Editing a nanobody against a MarR family regulator

This site asks a binder to satisfy acidic and basic side chains, histidine rings and exposed backbone across neighboring helices, strands and loops. The target is a DNA-binding MarR family transcriptional regulator from Novosphingobium, possibly one domain of it. All structures and binding effects here are predicted rather than measured.

Target: MASDAAPPATIEALEAQLSYLINRLASHGQSRLGAMLKQSGASLIVLRTLSVLHIEGGLTINEIAERTFSEQSKASRTIDSMVAAGLVERHTPDNDLRRREVVLTQAGRKLLLDCWPQMELFNALVCKGISEEDLATTRRVLMAMTANLRP

Starting nanobody: QVQLVESGGGLVQAGDSLRLSCAASGRTNINGAMGWFRQALGKEREFVAVINLRRGSTYYTDSVKGRFTISRDNAKNTVYLQMNSLKPEDTAVYYCARFLGGIWSRSYRGEIEAYWGQGTQVTVSS

Numbering runs sequentially along each chain. Initially, the binder's CDR2 meets the target's Glu56, Glu63, Glu101 and the stretch from His91 to Asn95, while CDR3 reaches the target's His91, Leu104 and Arg109. Each step edits the working design, the best so far, and is compared with it.

Step 1 is S57K in CDR2, and predicted binding is much worsened. The binder's Ser57 lies against the target's Pro93 and hydrogen-bonds to Glu101. Lysine could in principle pair with that acid, but the variant has no reliable pose, so the space may suit only a short side chain.

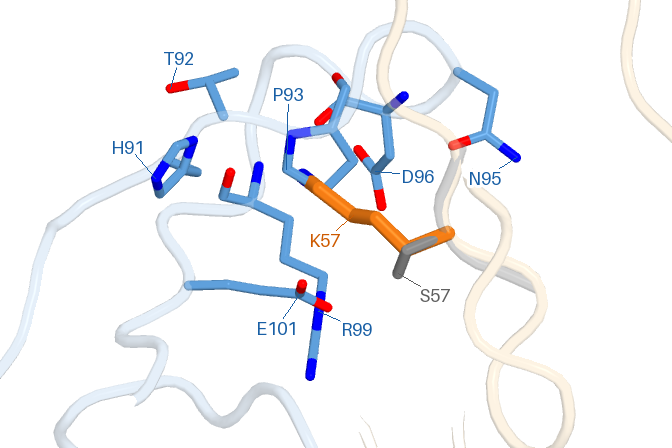
S57K overlaid on the earlier pose near target Pro93 and Glu101, with the old side chain gray, the new one orange and target residues blue. Dashes in these pictures mark polar contacts in a single prediction; only those that persist from model to model count as bonds in the text.

Following G101N in CDR3, step 2, computed binding is sharply reduced. The binder's Gly101 only grazes the target's His54 and Ile55, and the variant cannot be placed confidently. The loop may need glycine's small size or backbone freedom.

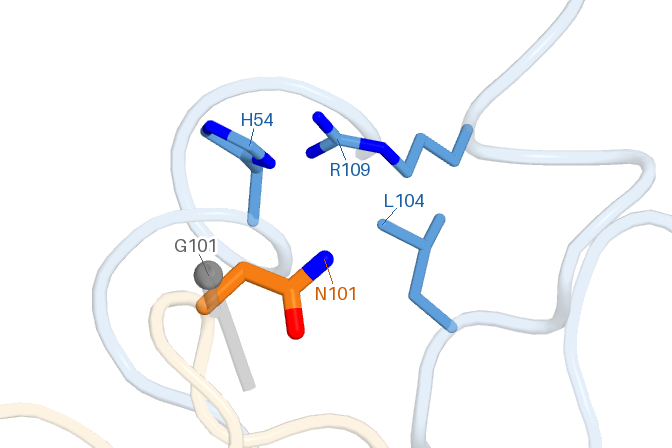
G101N overlaid on the earlier pose near target His54, Leu104 and Arg109.

In step 3, T58I in CDR2 favors predicted binding. Isoleucine gives up threonine's side-chain hydrogen bond to the target's Asn95 but still rests against it and keeps the backbone bonds to Asp94 and Asn95. The hydroxyl thus seems dispensable. The binder's Glu111 also gains contact with the target's Gln106. T58I enters the working design.

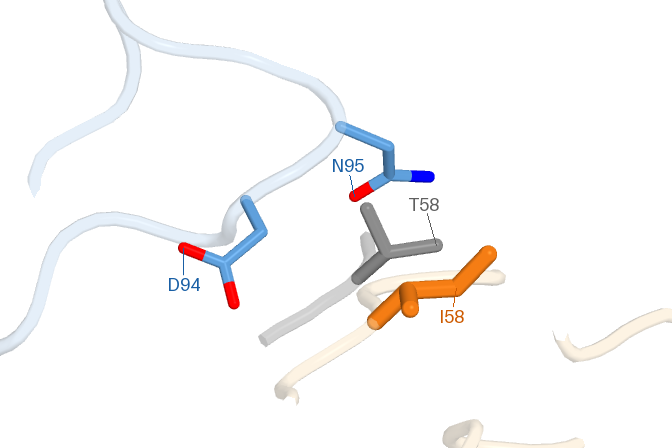
T58I beside target Asp94 and Asn95.

Step 4 combines I58Q with R106P in CDR3, and the modelled interaction gains strength. Gln58 keeps isoleucine's contacts. Pro106 sits against the target's His91, where arginine by now only brushed Thr92 and Asp94, and it may stiffen the loop. The binder's Asn31 now meets the target's Ile55, Ser105 bonds to His91, and Tyr108 replaces Glu111 against Gln106. Neither edit can be credited alone, and both are carried forward.

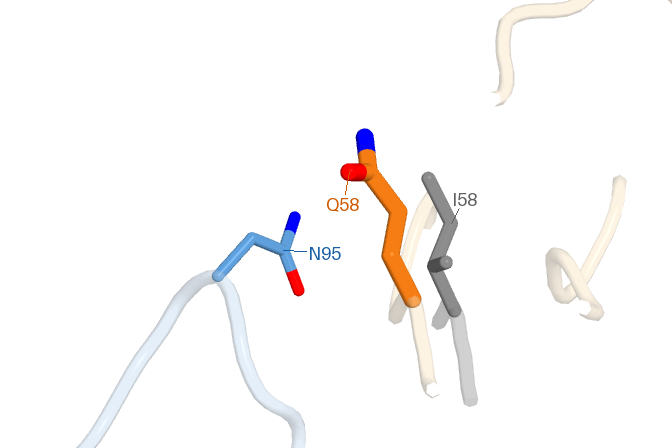
I58Q beside target Asn95.

For step 5, I103Y in CDR3, the predicted verdict is steady. Isoleucine touches the target's Arg109, and tyrosine extends to Thr105 and Gln106 as well. There seems to be room for a ring but little reward, and Ile103 stays.

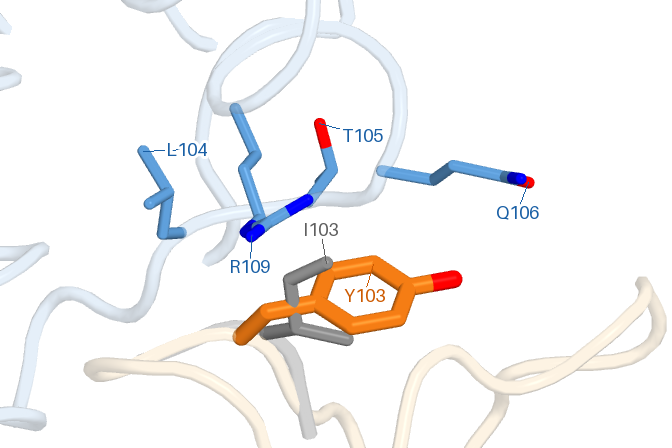
I103Y near target Thr105, Gln106 and Arg109.

After Q58Y and Y59G in CDR2, step 6, expected binding falls steeply, with no dependable pose. Glycine removes a ring that covers the target's His91, Thr92 and Pro93 and bonds to Glu101, while the new tyrosine adds bulk beside Asn95. Either edit could be responsible.

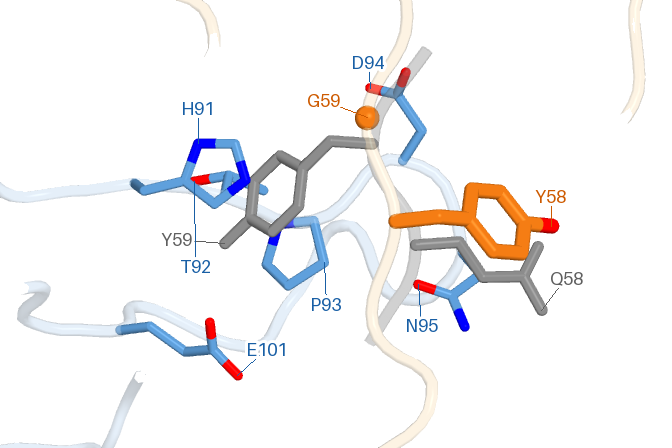
Q58Y and Y59G near target His91 through Asn95 and Glu101.

In step 7, G102D in CDR3 strongly disfavors predicted binding. The binder's Gly102 makes a backbone-to-backbone hydrogen bond with the target's His54, and the variant finds no convincing placement. So close an approach probably leaves little room for a side chain.

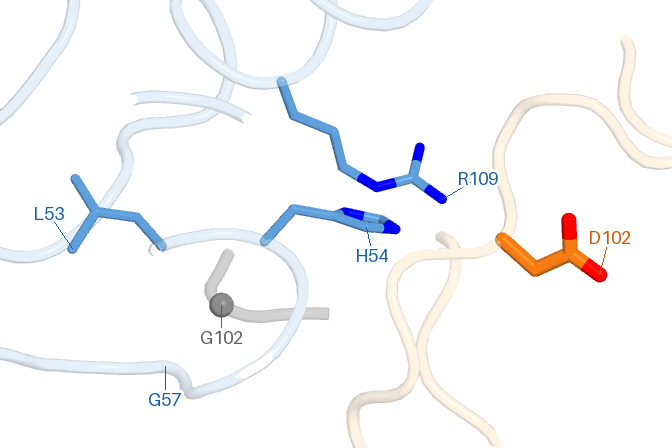
G102D overlaid on the earlier pose near target Leu53, His54 and Gly57.

With Y59F in step 8, the computed interaction loses strength. Phenylalanine still lies against the target's His91 and Pro93, but the Glu101 hydrogen bond and Thr92 contact disappear. Since only a hydroxyl is removed, that group appears to contribute beyond the ring.

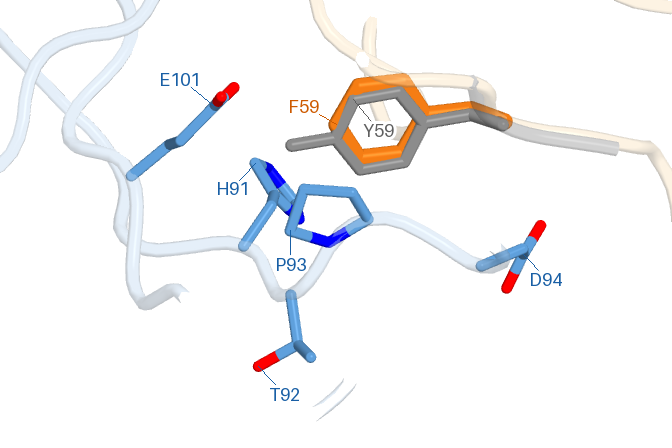
Y59F near target His91, Pro93 and Glu101.

Step 9 pairs Y59T with P106H, and predicted binding worsens. Thr59 touches and bonds to the target's His91 but misses Thr92, Pro93 and Glu101. His106 leaves His91 and merely skims Glu89. The binder's Trp104 gains contact with His91, while its Ser105, Ser107 and Tyr108 lose their links to His91, Glu89 and Gln106, respectively. The result fits a need for Tyr59, though the edits cannot be separated.

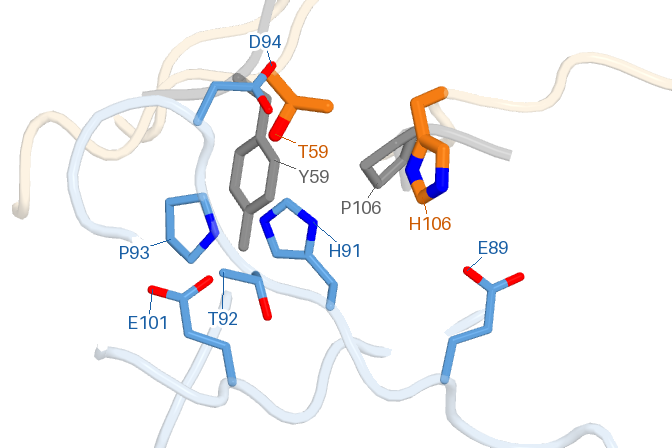
Y59T and P106H near target Glu89, His91, Pro93 and Glu101.

Following E113Y in CDR3, step 10, modelled binding is essentially unaltered. A salt bridge to the target's Arg109 becomes a tyrosine contact with the same residue, and the binder's Ser105 loses its bond to His91. The ring may compensate, or the salt bridge may be worth little. Glu113 stays.

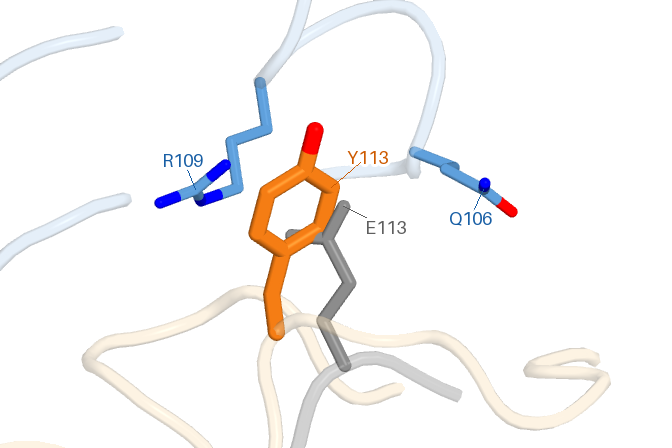
E113Y near target Gln106 and Arg109.

In step 11, N52Y in CDR2 has a roughly neutral influence on predicted binding. Asparagine bonds to the backbone of the target's Glu56, whereas tyrosine lies over Gly57 and Gly58. The bond from binder Ser105 to target His91 is also lost. The exchange seems even, and the edit is not kept.

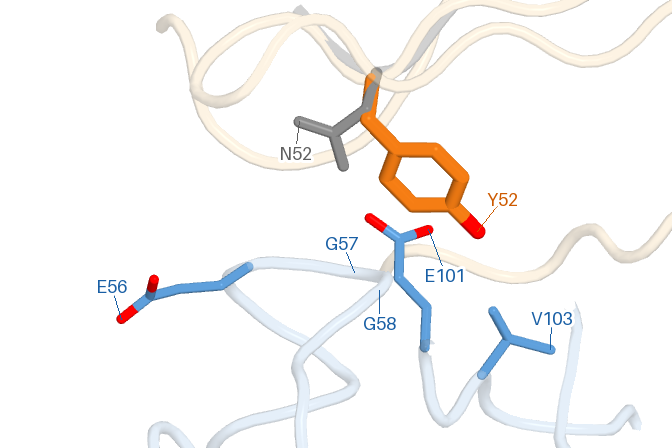
N52Y near target Glu56, Gly57 and Gly58.

The G110S variant of step 12 keeps about the same computed strength. In CDR3, Gly110 hardly reaches the target's Gln106, and serine makes no consistent contact. The position looks peripheral, and glycine stays.

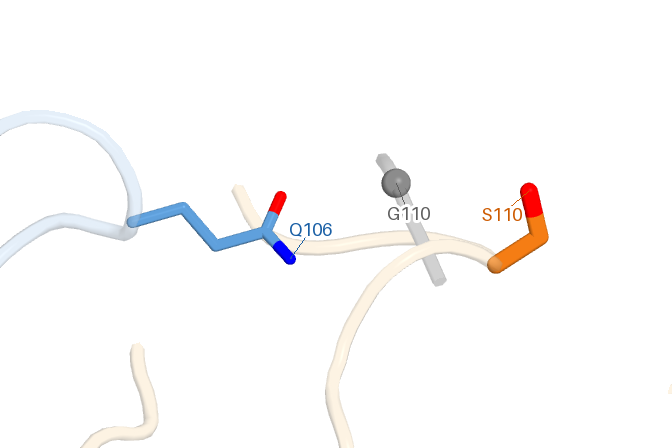
G110S near target Gln106.

The predicted verdict on step 13, I103E, is much worse. Isoleucine's neighbor on the target is Arg109, a seemingly natural partner for glutamate, yet no trustworthy pose emerges. The contacts do not explain this. Since tyrosine is tolerated, the charge may be at fault on a site already rich in acids.

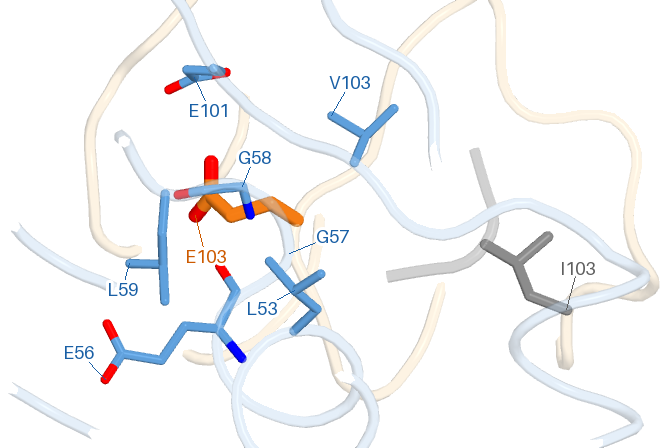
I103E overlaid on the earlier pose near target Leu53, Glu56, Leu59 and Glu101.

After S105L in CDR3, step 14, expected binding is little changed. Serine's hydrogen bonds to the target's Glu89 and His91 give way to glancing contacts with those residues and Val103, and the binder's Ser107 loses its bond to Glu89. These bonds may add little over bonds to water. Ser105 stays.

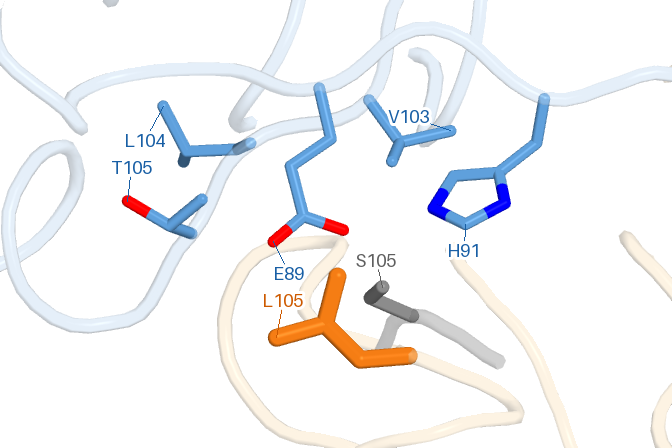
S105L near target Glu89, His91 and Val103.

In step 15, S107T in CDR3 is about neutral for predicted binding. Threonine loses serine's bond to the target's Glu89 and only brushes Glu89 and His91, while the binder's Ile103 gains contact with Gln106. The Glu89 bond again seems optional, and the edit is set aside.

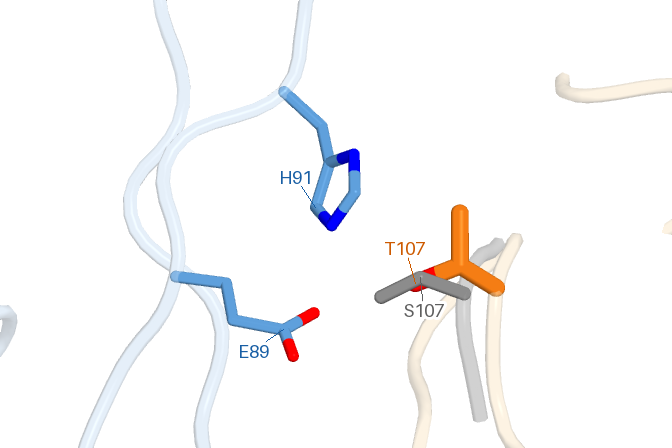
S107T near target Glu89 and His91.

With N52R in step 16, the modelled interaction grows stronger. Arginine trades the bond to the target's Glu56 backbone for contact with Gly57 and Gly58 and a salt bridge to Glu101. The binder's Ser105 loses its His91 bond and meets the target's Val103. Tyrosine covered the same glycines without benefit, so the charge pairing is the likely advantage. N52R joins the working design.

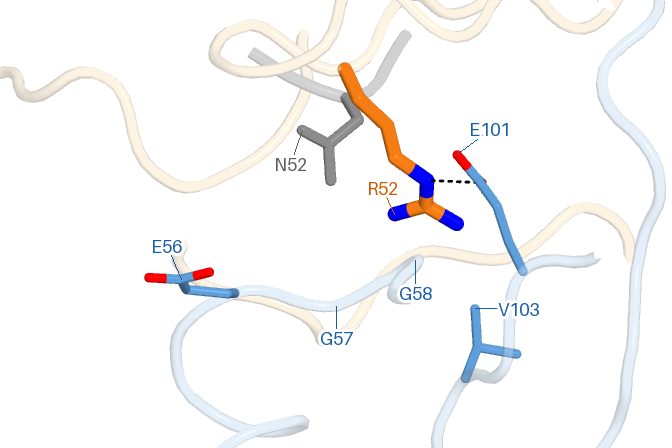
N52R near target Gly57, Gly58 and Glu101.

Step 17 combines G102T and P106L, and predicted binding is far worse. Thr102 bonds to the backbone of the target's His54 and presses against His54 and Ile55, but glycine's backbone-to-backbone bond is gone. Leu106 keeps proline's contact with His91. The binder's Arg55 loses its close fit against the target's Glu63, and Ser105 leaves Val103. Together with G102D, this casts suspicion on replacing Gly102, although losing proline may contribute.

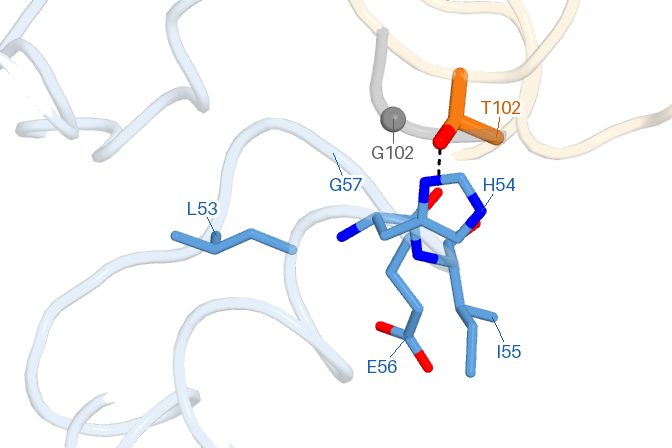
G102T near target His54 and Ile55.

The best design overall comes from step 16. It carries N52R, T58Q and R106P, and is predicted to bind far better than the start, with a confidently modelled interface.

Final nanobody: QVQLVESGGGLVQAGDSLRLSCAASGRTNINGAMGWFRQALGKEREFVAVIRLRRGSQYYTDSVKGRFTISRDNAKNTVYLQMNSLKPEDTAVYYCARFLGGIWSPSYRGEIEAYWGQGTQVTVSS

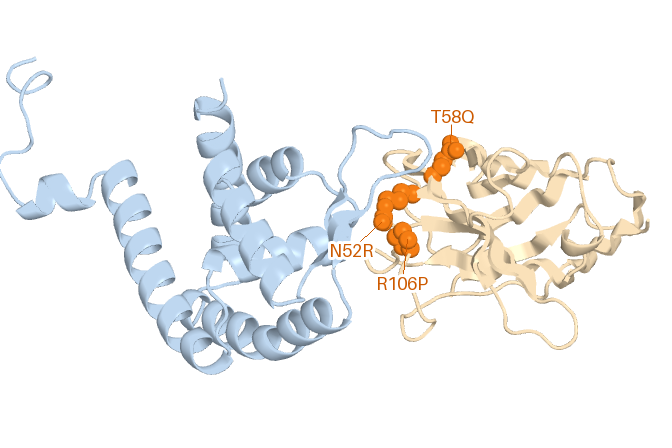
The whole final complex, with the target pale blue, the binder pale orange and side chains that differ from the start as orange spheres.

The predictions favor a binder whose CDR2 surrounds the target's Glu101 with hydrogen-bond donors: a long, positive Arg52, a small Ser57, and Tyr59, whose ring also covers His91 through Pro93. Binder position 58 holds the target's Asp94 and Asn95 through its backbone, with glutamine in the best design. The binder's Arg55 pairs with the target's Glu56 and Glu63, and its framework Tyr60 and Lys65 hold Asp94, though none of these was varied.

In CDR3, the predictions favor glycine at 101 and 102 beside the target's His54 and an uncharged, largely hydrophobic residue at 103. Pro106 against the target's His91 belongs to the best design but was never tested alone. Binder positions 105, 107, 110 and 113 tolerate the substitutions tried without gaining from them. The changes to avoid are lysine at 57, loss of the Tyr59 hydroxyl, side chains on the paired glycines and an acid at 103.